# Substitutions in a minibinder against an anti-sigma factor antagonist

The starting design is a 71-residue minibinder that lays its first and third helices against a bacterial anti-sigma factor antagonist.

Target: MEATYKINKNELTIKFIGQITGTEGAHFTEECEKILGLHYSKIFLDMSYVPSMNSSAIGDLIRLHKSLISEQRSLVISGIHENLNQAFFSIHLDKILNIHKLA

Starting design: SNPLVKKFEEVFSKIFNEVKKEAEEKGLSKEEIRKVMKKKAEKAAKEHPELSESFKMLGGAQFDVLMYILN

On binder helix 1, Val5, Phe8, Glu9, Phe12 and Phe16 line the target's stretch from Gln86 to His92. On helix 3, Leu58, Ala61, Val65, Tyr68 and Ile69 cover a largely hydrophobic surface that includes target Ile58, Ile62, Ile91 and Ile96. All structures and binding outcomes here are predictions, with no experimental measurements behind them.

Each mutant is compared with the baseline, the best design so far.

## I69F

Problem: Is I69F a gain or a loss for binding?

Solution: A large predicted gain. On helix 3, Ile69 touches only target Ile96, whereas phenylalanine also reaches Lys95. The broader ring plausibly covers more nonpolar surface, including the lysine's hydrocarbon stem. Although binder Tyr68 loses contact with target Ile62, I69F joins the baseline.

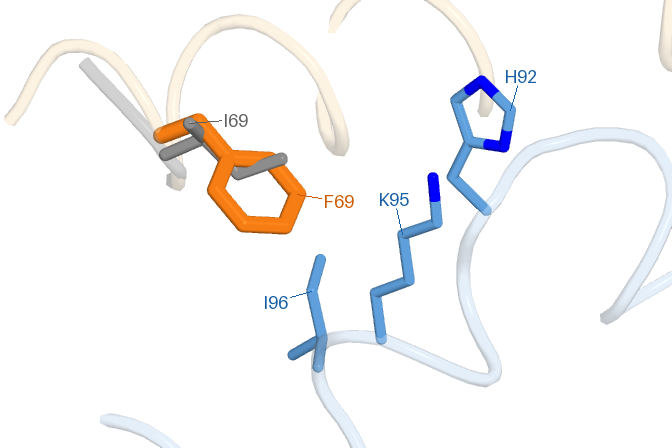
I69F beside target His92, Lys95 and Ile96, with the old side chain gray, the new one orange and target residues blue. Only one of the repeated predictions is pictured each time, with dashes for its possible hydrogen bonds; only those that persist from model to model count as bonds in the text.

## Q62L

Problem: How does Q62L look for binding?

Solution: Promising: predicted binding improves. Gln62 on helix 3 only grazes target Ile91, while leucine settles against it, probably a better match for that hydrophobic side chain. Binder Glu9 and Ser13 gain hydrogen bonds to target His92, and binder Leu58 meets Ala87, though binder Phe8 and Phe16 shed contacts. Q62L is carried forward with I69F.

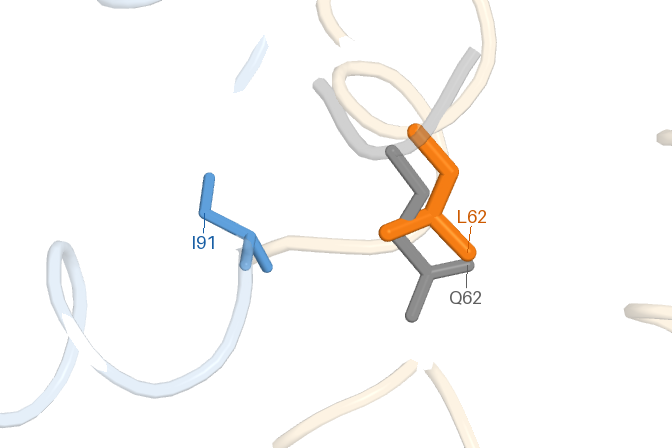
Q62L beside target Ile91.

## V65L

Problem: Would V65L help or hurt the interaction?

Solution: Hurt, and badly, in the prediction. Val65 on helix 3 sits against target Ile91 and Ile96; leucine trades Ile96 for Ile62. Binder Leu62 and Phe69 also lose target Ile91 and Lys95, respectively, suggesting that the extra bulk disturbs its neighbours. Val65 stays.

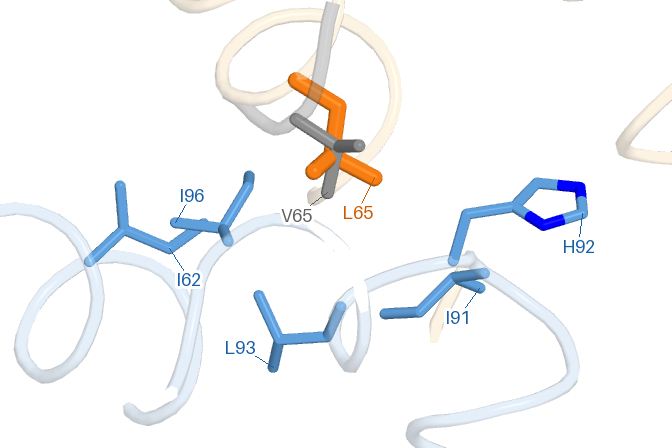
V65L among target Ile62, Ile91, His92, Leu93 and Ile96.

## Y68D

Problem: Would Y68D make the binder better?

Solution: Probably not; predicted binding is far worse. Tyr68 on helix 3 hydrogen-bonds to target His65 and rests against His65, Lys66 and Ile96. The mutant cannot be placed reliably, so its contacts are unknown. A short, charged aspartate presumably cannot replace the ring's packing, and Tyr68 stays.

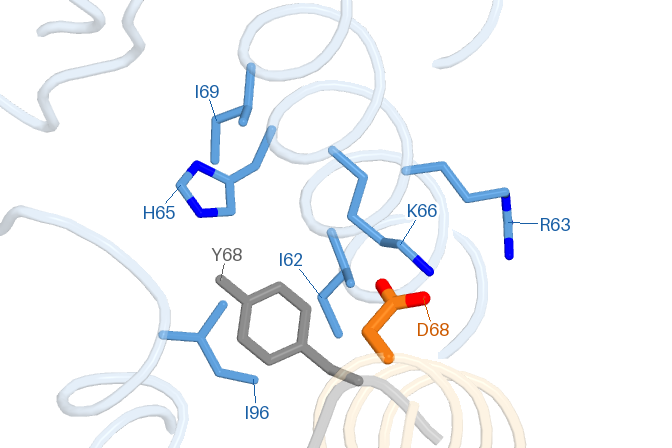
Y68D laid onto the earlier design's pose, near target His65, Lys66 and Ile96.

## E9D

Problem: Does E9D amount to a gain or a loss?

Solution: A large computed loss. Glu9 on helix 1 lies against target Phe89 and Ser90 and hydrogen-bonds to His92. Aspartate retains only Ser90. Since the charge is unchanged, shorter reach is a likely cause. Glu9 remains.

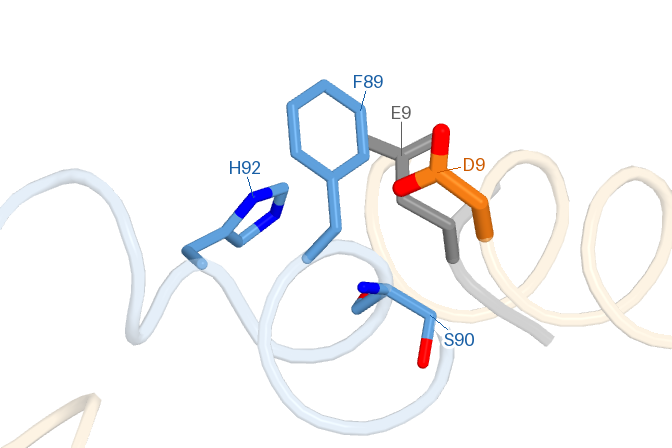
E9D beside target Phe89, Ser90 and His92.

## Y68Q

Problem: How does binding look with Y68Q?

Solution: Poor; modelled binding deteriorates sharply. Glutamine keeps target Ile96 and picks up Ile62, but gives up His65 and Lys66. The salt bridge from binder Asp64 to target Arg63 also disappears, as does binder Glu9's hydrogen bond. A flexible amide seems a poor stand-in for the aromatic ring, so tyrosine is kept.

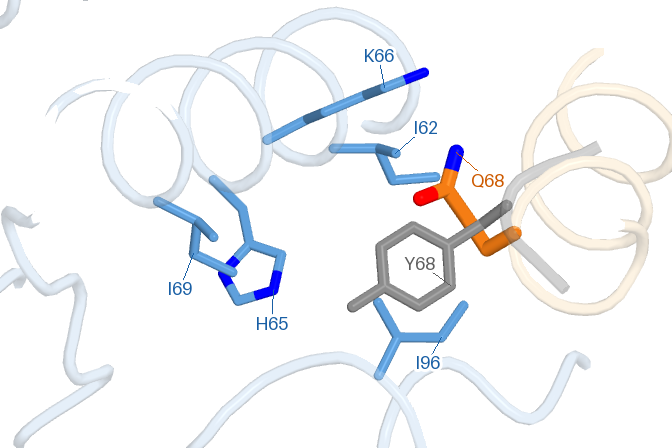
Y68Q near target Ile62, His65, Lys66 and Ile96.

## L58I

Problem: Does L58I help or hurt?

Solution: It is predicted to hurt greatly. Leu58 on helix 3 touches target Ala87 and Ile91. Isoleucine keeps both and adds the target's Ile58, yet binder Leu62 and Val65 lose Ile91, and binder Glu9 loses its hydrogen bond. Branching next to the backbone may shift how the helix sits. Leu58 stays.

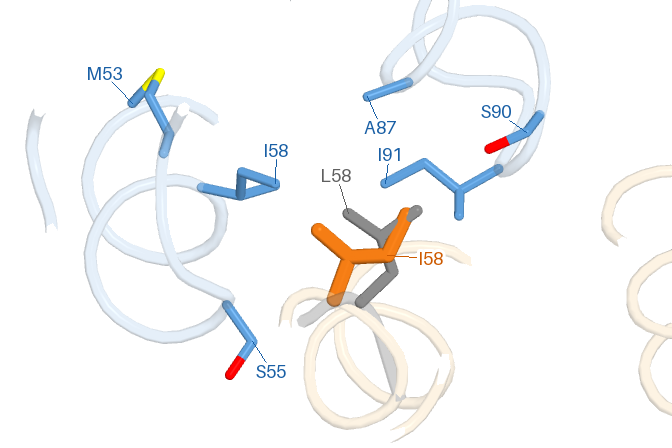
L58I near target Ile58, Ala87 and Ile91.

## L58Y

Problem: Would L58Y improve the binder?

Solution: Probably not; computed binding is worse. Tyrosine keeps target Ala87 but exchanges Ile91 for Ile58, and binder Leu62 and Val65 again come away from Ile91. Both replacements suggest that leucine's shape lets its neighbours close around that target residue. The baseline stands.

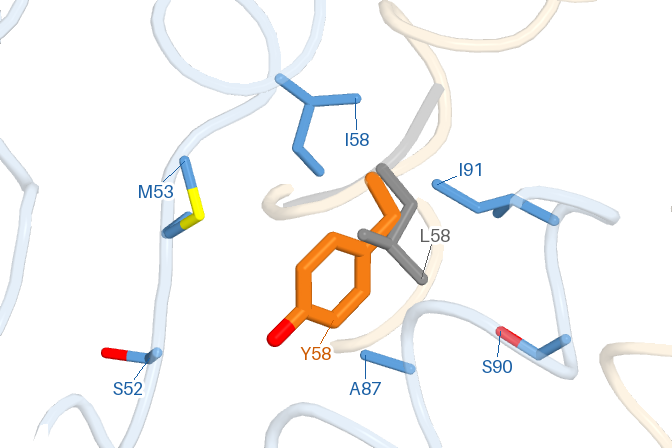
L58Y near target Met53, Ile58, Ala87 and Ile91.

## E9K

Problem: Would you call E9K a gain or a loss?

Solution: Seemingly neither; the prediction is a wash. Like glutamate, lysine touches target Phe89 and Ser90 and hydrogen-bonds to His92, suggesting that length matters more than charge. Binder Leu62 and Val65 lose target Ile91 here too, so that change alone need not be costly. Glu9 is retained.

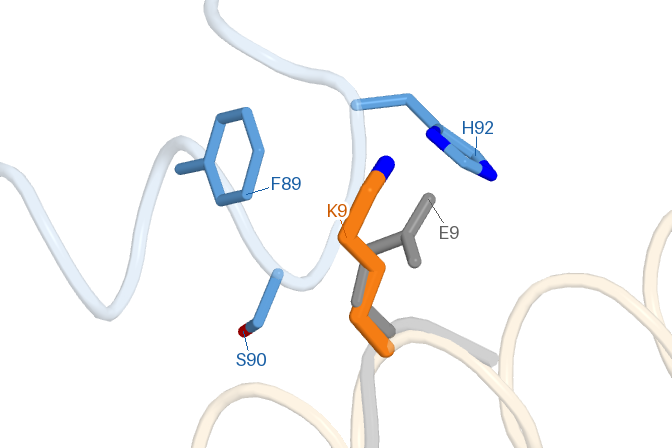
E9K beside target Phe89, Ser90 and His92.

## M57Q

Problem: How does M57Q look for binding?

Solution: Unremarkable, with predicted binding about the same. Met57 on helix 3 forms a backbone-to-backbone hydrogen bond with target Ser55, and glutamine preserves it. That bond uses no side-chain atoms, which may explain the tolerance. Met57 stays.

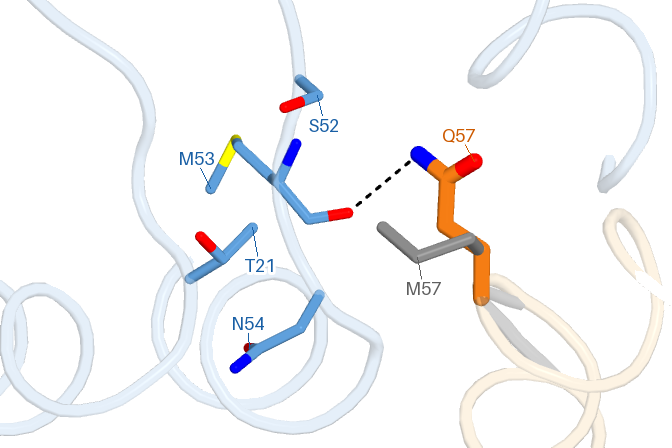
M57Q near target Thr21, Ser52, Met53 and Asn54.

## M57A

Problem: Would M57A help or hurt the interaction?

Solution: Neither, really, as modelled. Alanine merely brushes target Asn54 and Ser55, and the backbone hydrogen bond no longer appears. Apparently neither that bond nor the methionine side chain contributes much. The substitution is not adopted.

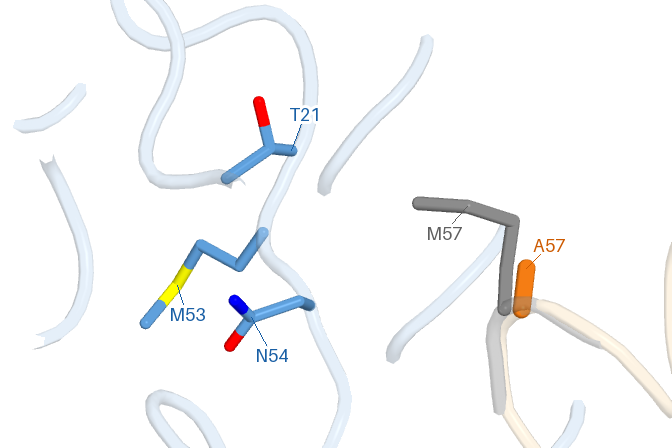
M57A near target Thr21, Met53 and Asn54.

## E9A

Problem: Would E9A make a better binder?

Solution: Probably not; binding is expected to worsen. Alanine still touches target Ser90 but loses the Phe89 contact and the His92 hydrogen bond, consistent with a need for reach. The baseline keeps glutamate.

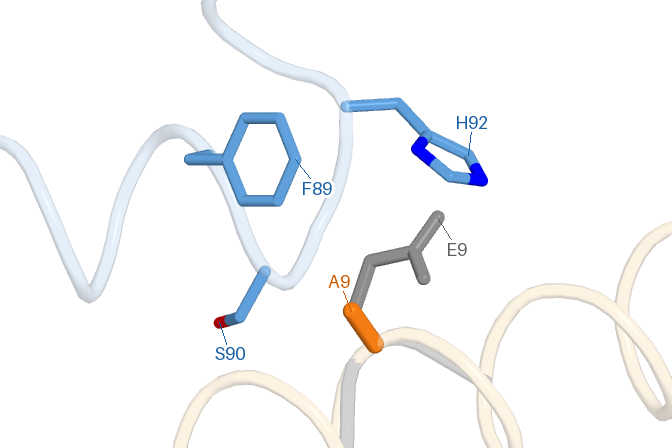
E9A beside target Phe89, Ser90 and His92.

## E9S

Problem: Is E9S a gain or a loss, in your view?

Solution: A predicted loss. Serine also keeps only target Ser90, while binder Leu62 and Val65 lose target Ile91. Polarity without length seems insufficient, though the contacts do not clearly explain why aspartate fares worse than serine or alanine. Glu9 stays.

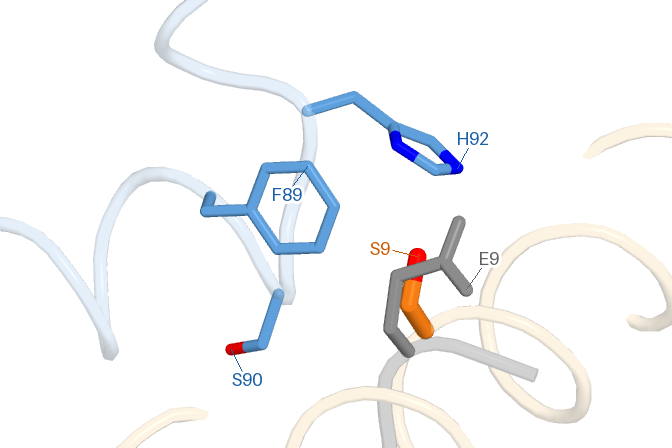
E9S beside target Phe89, Ser90 and His92.

## F69M

Problem: How does binding look with F69M?

Solution: Poor; computed binding falls steeply. Methionine holds target Ile96 but loses Lys95, echoing the original isoleucine. Binder Ser13 also loses its hydrogen bond to target His92, and binder Val65 leaves Ile91. The flat ring appears to offer more than hydrophobicity alone, and Phe69 remains.

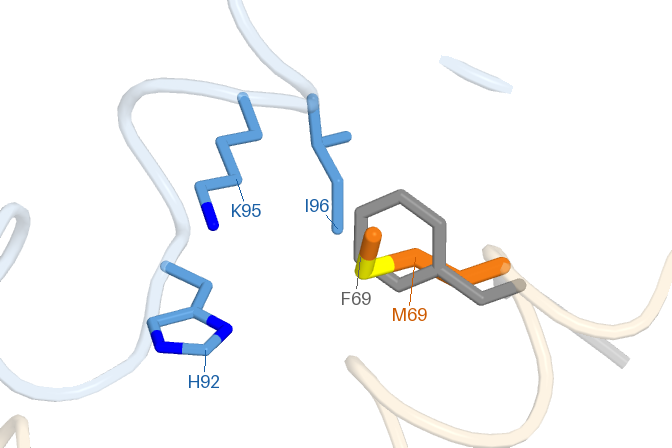
F69M beside target His92, Lys95 and Ile96.

## F8Y

Problem: Would F8Y help or hurt?

Solution: Hurt severely, by prediction. On helix 1, either ring rests on target Ser90, and the added hydroxyl gains no hydrogen bond to the target. Target His92 loses its hydrogen bonds to binder Glu9 and Ser13 and its contact with Phe12, meeting Phe16 and Val65 instead. The hydroxyl may force a rearrangement without offering anything in return. F8Y is set aside.

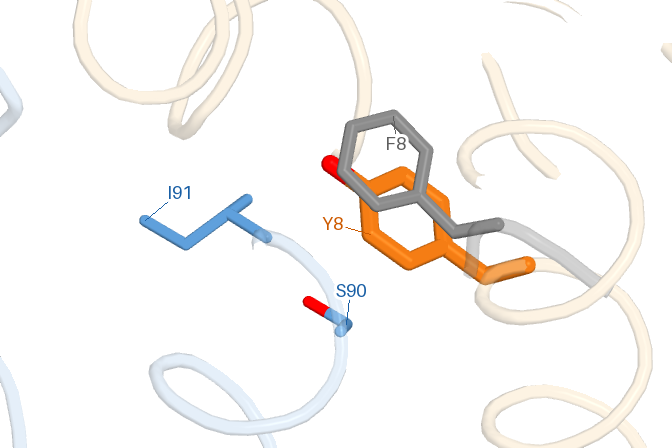
F8Y beside target Ser90 and Ile91.

## F8R

Problem: Would F8R make the binder better?

Solution: Probably, yes; predicted binding improves. Arginine keeps phenylalanine's contact with target Ser90 and adds hydrogen bonds to Ser90 and the backbone of Gln86. These plausibly outweigh the losses, which include binder Glu9's bond to target His92 and binder Asp64's salt bridge to target Arg63. F8R is carried forward.

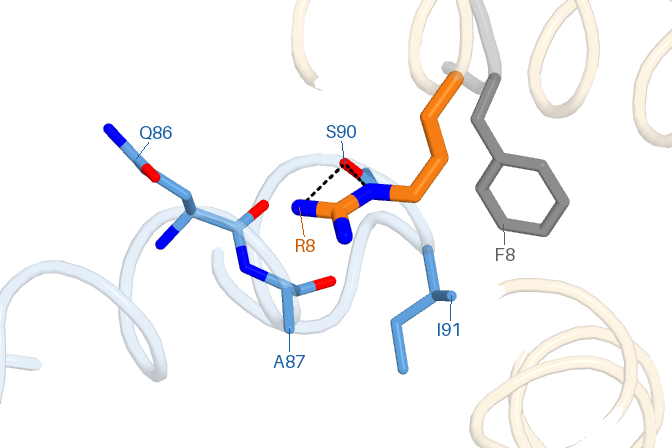
F8R beside target Gln86, Ala87, Ser90 and Ile91.

## F8R+Q62L+I69F

The best design overall carries F8R+Q62L+I69F. It is predicted to bind far better than the start, with a confidently modelled interface.

Final design: SNPLVKKREEVFSKIFNEVKKEAEEKGLSKEEIRKVMKKKAEKAAKEHPELSESFKMLGGALFDVLMYFLN

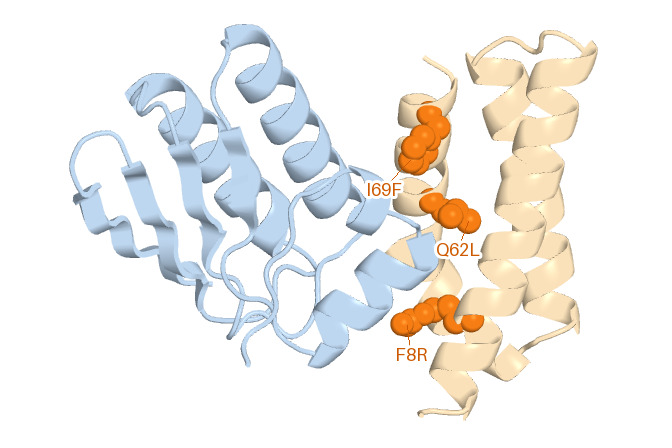
The final complex, with the target pale blue, the binder pale orange and the F8R+Q62L+I69F side chains as orange spheres.

## What this target wants

On binder helix 3, the predictions favor closely fitted hydrophobic side chains around target Ile91 and Ile96: leucine at 58 and 62, and compact valine at 65. They also favor aromatic rings near the helix's end, with Tyr68 against target His65 and Lys66, and Phe69 against target Lys95 and Ile96. Binder position 57 tolerates both glutamine and alanine.

On helix 1, they favor long, hydrogen-bonding side chains: arginine at 8 for target Gln86 and Ser90, and glutamate or lysine at 9 to reach target Phe89.

The predictions argue against shortening residue 9, placing tyrosine at 8 or removing the rings at 68 and 69. They also disfavor isoleucine or tyrosine at 58 and leucine at 65, where shape appears to matter as much as hydrophobicity.